The target is 2-iminobutanoate/2-iminopropanoate deaminase, possibly just one domain of it: MRVLQPAEWSKPRGFSHGVAFDGPGKWIVLAGQTGGENGEYQPDMAAQVGTALKRIVKLLGEAGAGPEHIVRLTWYLTSRSEYEAAGGGIGAAWKETLGRNFPPSTLLYIDGLVDQRAKVEIEVTAFVPGA

Our starting binder is a 123-residue nanobody, numbered sequentially along the chain: QVQLVETGGGLVQAGGSLRLSCVASGGTSRIYGMGWFRQAPGKERDFVAGISWRGGTTYYQDSVKGRFTISRDNAKNTVYLQMNSLKPEDTAVYYCKADLLSPGRPSFENDVWGRGTLVTVSS

Structure prediction before any mutation:
Amino acid sequence: MRVLQPAEWSKPRGFSHGVAFDGPGKWIVLAGQTGGENGEYQPDMAAQVGTALKRIVKLLGEAGAGPEHIVRLTWYLTSRSEYEAAGGGIGAAWKETLGRNFPPSTLLYIDGLVDQRAKVEIEVTAFVPGA
Amino acid sequence: QVQLVETGGGLVQAGGSLRLSCVASGGTSRIYGMGWFRQAPGKERDFVAGISWRGGTTYYQDSVKGRFTISRDNAKNTVYLQMNSLKPEDTAVYYCKADLLSPGRPSFENDVWGRGTLVTVSS
């Protein structure tokens, strides 16, 4: 895996501009994960992020992959102000689940998610290089 | 270049109050959120409270809800942490953190930190 970084661009913090792969491997494409579990949503956006990320890691594990194999991550968030206020809590949830893995990512604020209680949905694509 | 300076730490008896201040300077137009973290001896730095720079929405760790209040004064580029009903377990170095805009991404490495201010709560 090669991280894409034009020499004249500032280095990103907390993400990568892109990654490139050569050769064979296994692509893993996940459905978006919300912060819901057992029919319930925690009220805090940071707690919902934690739940969504734990669900993603569990799904990757089903395919023999880990957080280091994530190559694309997209955030769908329902509230700019909640996200801006909860940065520390979200960072803690990230560290607990994805550690120091900072894949290429996109973050969007949207009008809503299918379940009105959901504050976040996270969509992941991963790649496990072959031998 | 954003710089953060914390003040207001000190020694206080359990049940007492302190007000921490964090003044931001340099490039403050890039700040989208501010927060407080604390680090007790031998422990990792833990989140305490955060505030949206523009909207004023707040977020608190459960252990401090109802006791601590984060606020800001836009004209002074200052964030405050009012700490009431202090307990010995609140003893820590308190750090101010600014979250800076990064194009379209969450960024946990775009942070700017203050040097910290010590809060000691005696029993």

The site on the target includes a helical stretch from S81 to K95, the helix residue A46, the strand residues W75, S105 and L107, and the loop residues R13, G14, F15, D44 and F102. Every structure and binding effect we discuss is computed, not measured. Each mutant is compared with the baseline, the best design so far. We begin with a nanobody that the modelling cannot place on the target with confidence.

We first change R to Y at position 105 and F to N at position 108, both in CDR3, and the mutant is predicted to bind worse. It trades a positive charge for a ring at one position and a ring for a small amide at the other. Neither design has a reliable pose, so contacts cannot explain the result.

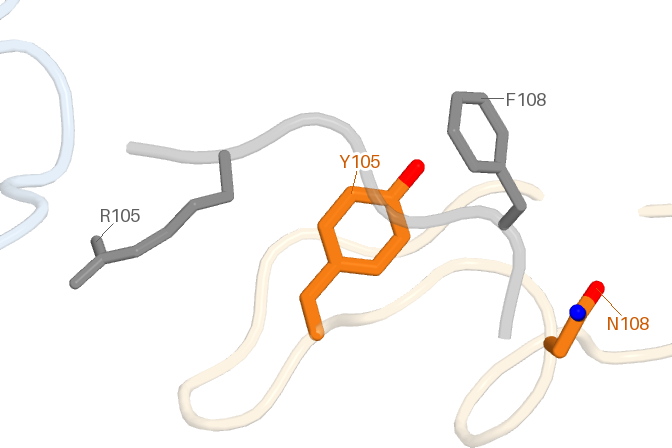
R to Y at 105 and F to N at 108, with no target residue near enough to draw; in the close-ups, old side chains are gray, new ones orange and target residues blue. In every panel, a dashed line is a polar contact in that particular model; some don't hold up in repeat predictions, and the text doesn't count them.

E to R at position 109 is a predicted loss. This reverses a charge in CDR3, but with the pose still uncertain we cannot name a partner that it affects.

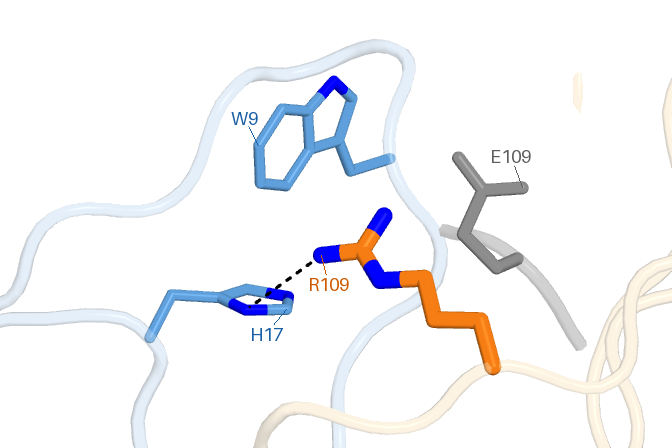
E to R at 109, shown with target W9 and H17.

P to E at position 106 is predicted to be damaging. Removing proline generally loosens a loop, and glutamate adds a negative charge, though there is no dependable interface in which to judge either effect.

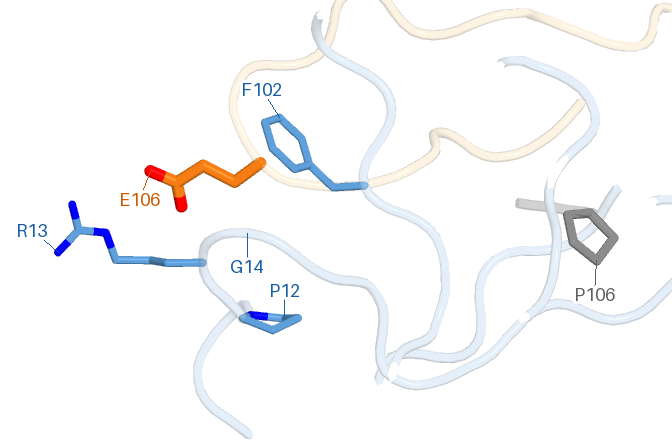
P to E at 106, shown with target P12, R13, G14 and F102.

Next we pair G to F at position 33, in CDR1, with P to T at position 106, for a predicted loss. Both substitutions alter backbone freedom, and the first adds considerable bulk. The binder's placement remains unresolved.

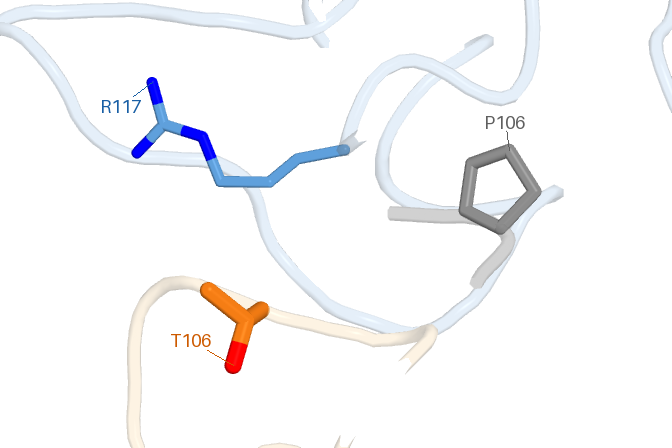
P to T at 106, shown with target R117.

T to I at position 58, in CDR2, is predicted to bind worse. Isoleucine keeps threonine's branched shape and drops its hydroxyl, but we have no trustworthy contacts to say why that matters.

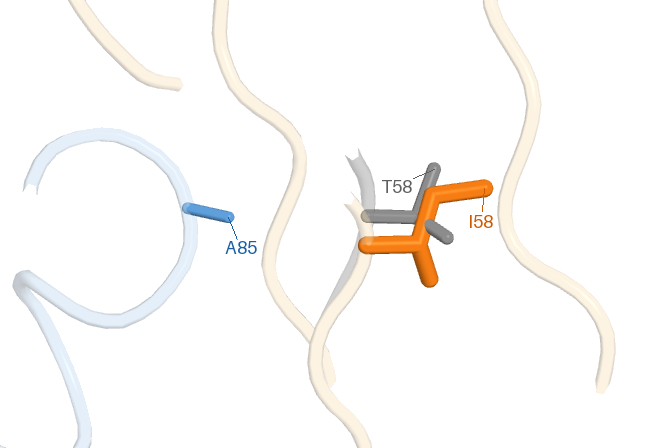
T to I at 58, shown with target A85.

S to K at position 52, together with P to N at position 106, is predicted to be damaging. CDR2 acquires a long, charged side chain while CDR3 loses a proline, and no convincing pose emerges.

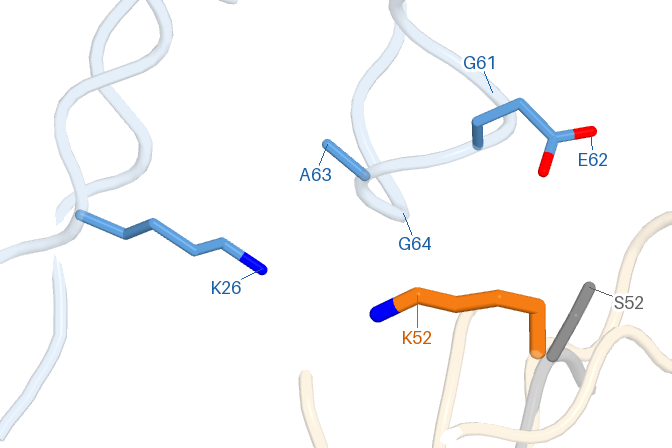
S to K at 52, shown with target K26 and G61 through G64.

P to R at position 106 is another predicted loss, again with an uncertain pose. Acidic, basic and neutral polar replacements have now fared poorly here. Proline may help shape the loop, although the neutral replacements came with other substitutions.

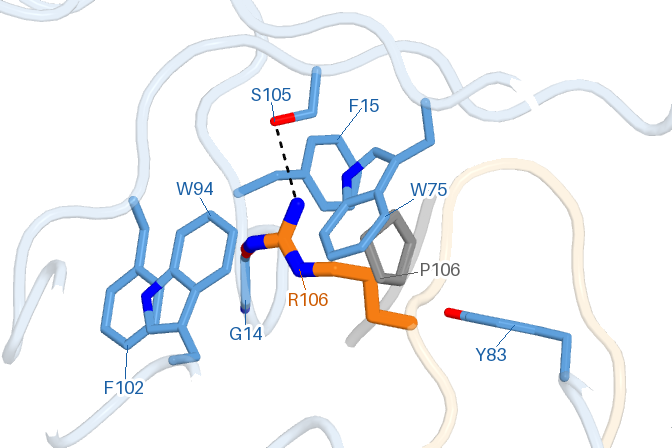
P to R at 106, shown with target residues including G14, F15, W75 and Y83.

With D to A at position 99 and S to N at position 102, the mutant is predicted to bind worse. CDR3 loses a negative charge and gains an amide, and there is still no firm interface to interpret.

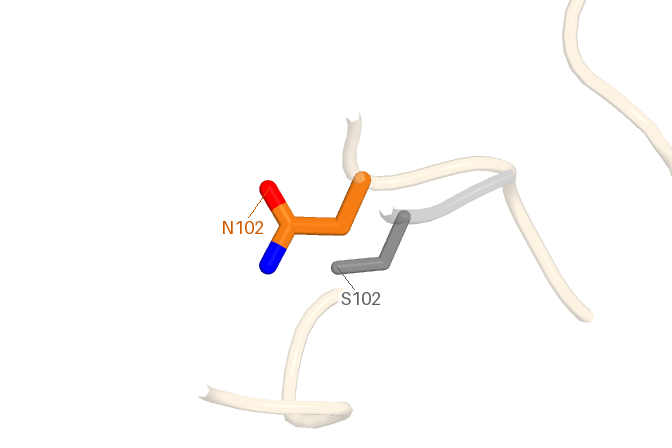
S to N at 102, with no target residue near enough to draw.

Combining S to P at position 52 with S to H at position 107 gives a predicted loss. Proline constrains CDR2 and histidine adds bulk to CDR3, but this pose is also too doubtful to supply a reason.

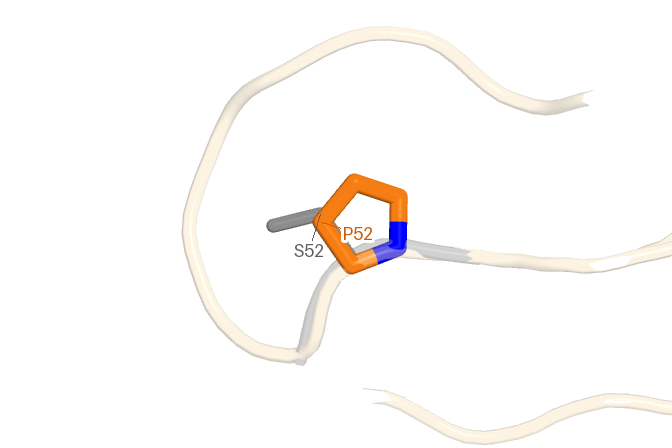
S to P at 52, with no target residue near enough to draw.

Y to T at position 32, with T to S at position 57, is predicted to be advantageous. We now have a credible pose. In CDR1, T32 rests against target E84, while in CDR2, S57 packs against target S81 and hydrogen bonds to it. Both side chains are smaller and keep a hydroxyl, which may let the loops approach this polar end of the helix. We cannot divide the credit, and we carry both into the baseline.

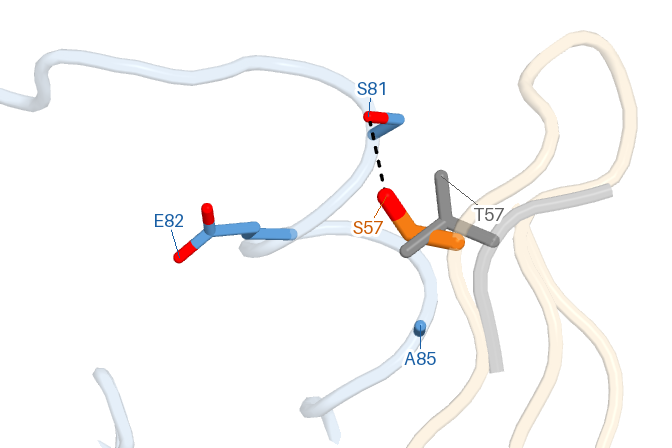
T to S at 57, shown with target S81, E82 and A85.

Now T to L at position 58 and R to G at position 105 give a large predicted gain. Residue 58 only grazes target A85, before and after. Binder R105 lay against target F15 and hydrogen bonded to the backbone of target S105, whereas glycine hardly reaches either.

The new contacts appear elsewhere. Binder F47, in the framework, meets target G89, binder F108 meets target G87, and binder S57 hydrogen bonds to the backbone of target E82. Perhaps shedding arginine's bulk lets the nanobody settle against the helix, though leucine may contribute too. Both substitutions join the baseline.

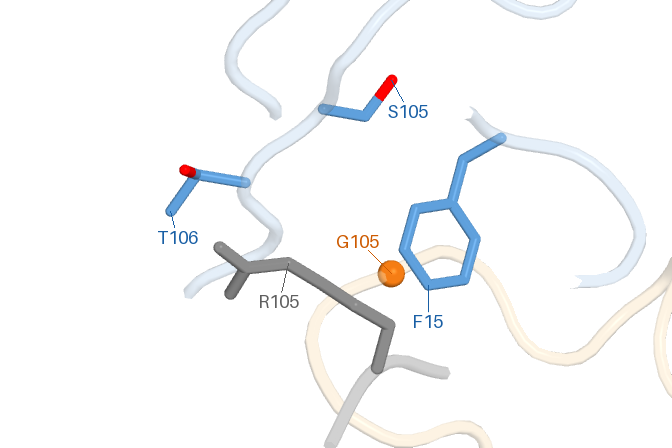
R to G at 105, shown with target F15, S105 and T106.

G to R at position 33, with S to R at position 52, is predicted to be severely damaging. In the baseline, binder G33 just brushes target E84, and binder S52 hydrogen bonds to E84 while packing against target S81. The mutant has no reliable pose. Arginine might seem a natural partner for glutamate, but there is probably too little room for this pair.

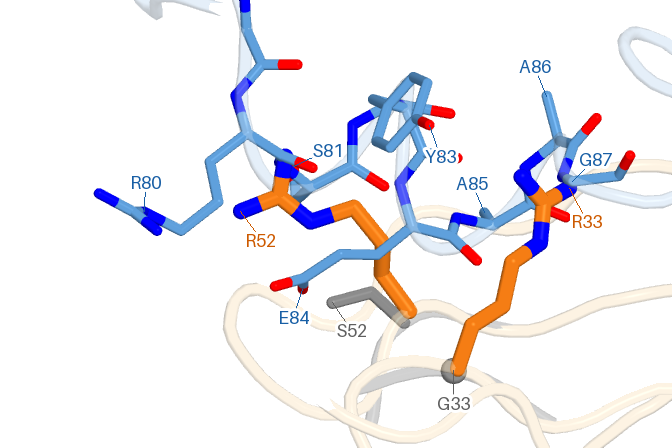
S to R at 52 and G to R at 33, laid onto the baseline pose beside target S79 through G87.

F to Y at position 108 is predicted to bind worse. Binder F108 sits among target W75, G87, I90, G91 and W94, a largely nonpolar surface. Tyrosine retains W94 but otherwise shifts to target K95 and F102, and hydrogen bonds to the backbone of target G99.

Binder S52 and P106 pick up some packing. However, binder F47 leaves target G89, and binder S107 and D111 lose their backbone hydrogen bonds to target Y83 and R13, respectively. The added hydroxyl seems to fit poorly where phenylalanine sat, displacing the ring and disturbing the wider interface.

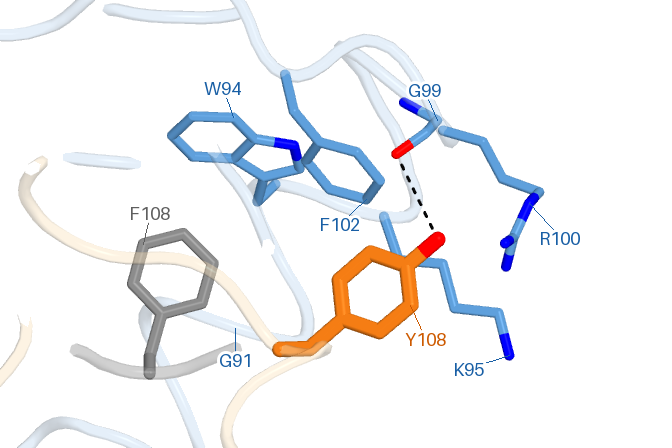
F to Y at 108, shown with target residues including W94, K95, G99 and F102.

D to G at position 111 is a predicted gain. This CDR3 residue hydrogen bonds to target R13 through its own backbone, so the bond survives removal of the side chain. Over in CDR2, binder Y59 gains a hydrogen bond to target D44. Glycine's flexibility may allow a small adjustment in fit, although the contacts do not show how. We add G111 to the baseline.

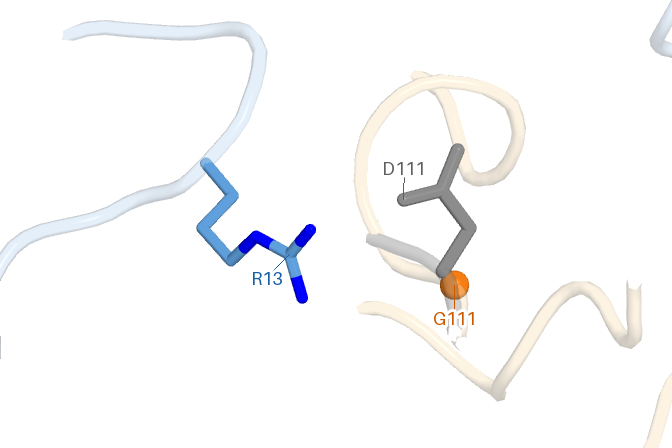
D to G at 111, shown with target R13.

Y to R at position 59, with S to G at position 107, is predicted to bind much worse. Binder Y59 had that hydrogen bond to target D44 and lay across target A46, A85 and A86, while the backbone of binder S107 bonded to target Y83. The pose now becomes uncertain. Arginine may cover the alanines less well than a ring does, and glycine may loosen CDR3; either could be responsible.

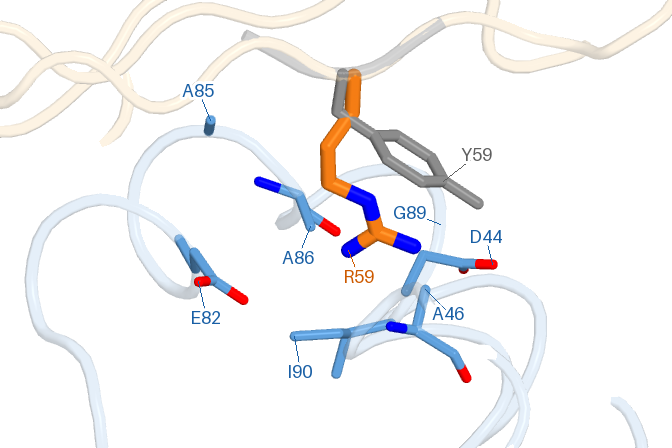
Y to R at 59, laid onto the baseline pose beside target residues including D44, A46, A85 and A86.

G to L at position 55 brings a large predicted loss. This CDR2 glycine makes only glancing contact with target S81, yet with leucine we can no longer place the binder confidently. The loop may need a backbone conformation that favors glycine, or may lack space for a side chain.

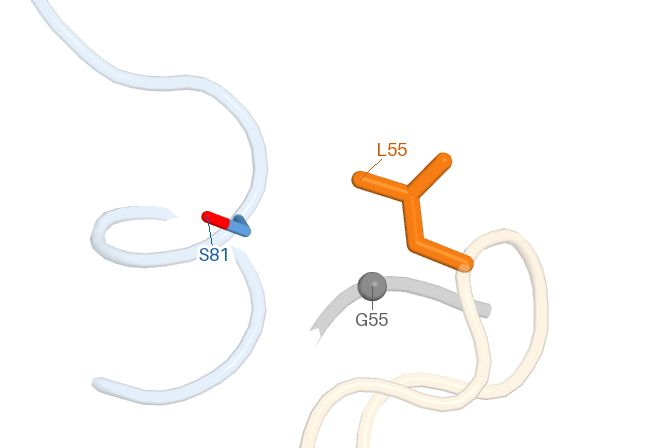
G to L at 55, shown with target S81.

S to Q at position 107 and F to R at position 108 are together predicted to be highly damaging. The baseline's backbone bond to target Y83 and its ring packing around target W75, I90 and W94 give way to an unresolved pose. A charge on that nonpolar surface is a plausible cause, though we cannot separate it from the glutamine.

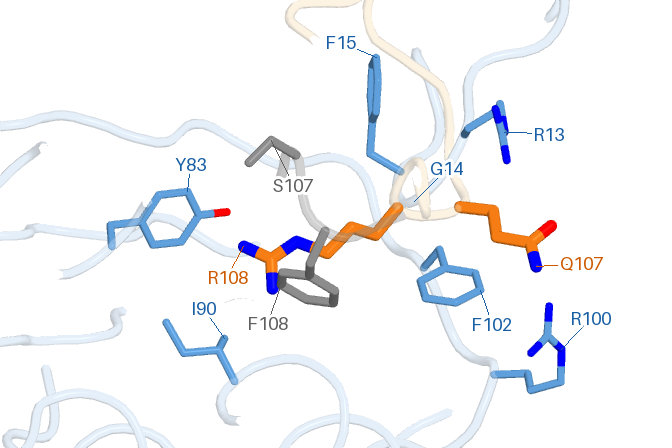
F to R at 108 and S to Q at 107, laid onto the baseline pose beside target residues including Y83, I90 and F102.

E to N at position 109, with G to E at position 111, is predicted to bind worse. Binder E109 packed against target G14 and F102 and made a backbone hydrogen bond to target R13; the shorter asparagine keeps only G14. Binder E111 preserves its own backbone bond to R13 but forms no salt bridge. Binder F108 gains contact with target Y83, which apparently does not compensate. The lost contacts at 109 may matter, as may the loss of glycine at 111.

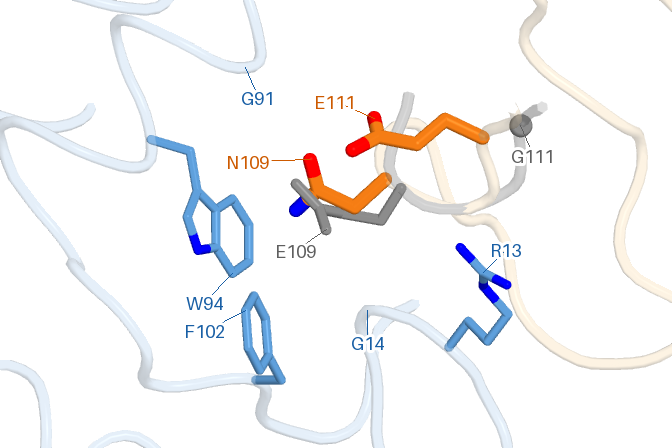
E to N at 109 and G to E at 111, shown with target residues including R13, G14 and F102.

Our best design therefore carries T32, S57, L58, G105 and G111. It has a confidently modelled interface and is predicted to bind far better than the starting nanobody: QVQLVETGGGLVQAGGSLRLSCVASGGTSRITGMGWFRQAPGKERDFVAGISWRGGSLYYQDSVKGRFTISRDNAKNTVYLQMNSLKPEDTAVYYCKADLLSPGGPSFENGVWGRGTLVTVSS

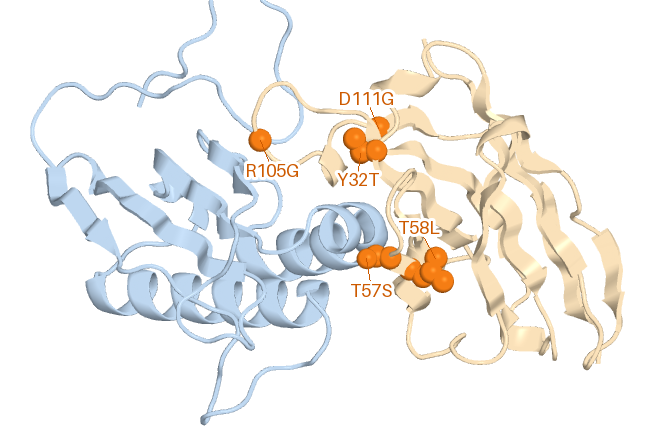
The final complex, with the target pale blue, the binder pale orange and the side chains that differ from the start as orange spheres.

So what does this target want from a binder? The predictions favor phenylalanine at binder position 108, against target W75, I90, W94 and the neighboring glycines, and tyrosine at 59, covering the alanine patch and bonding to target D44. They favor small hydroxyl side chains at 32, 52 and 57, beside target S81, E82 and E84.

In CDR3, they favor keeping P106 against target G14, E109 against target G14 and F102, and the backbone bonds from binder 107 to target Y83 and from binder 109 and 111 to target R13. The framework takes part as well, although we never vary it: binder F37 and F47 lie over the exposed helix surface at target G88 and G89, and binder E44 forms a salt bridge with target K95.

Finally, the predictions favor glycine at binder positions 55 and 111, and at 105 in combination with L58. They argue against a polar addition to the ring at 108, bulk at 55, and, on the evidence of paired substitutions, long charged side chains at 33, 52 and 59, even with an opposite charge nearby.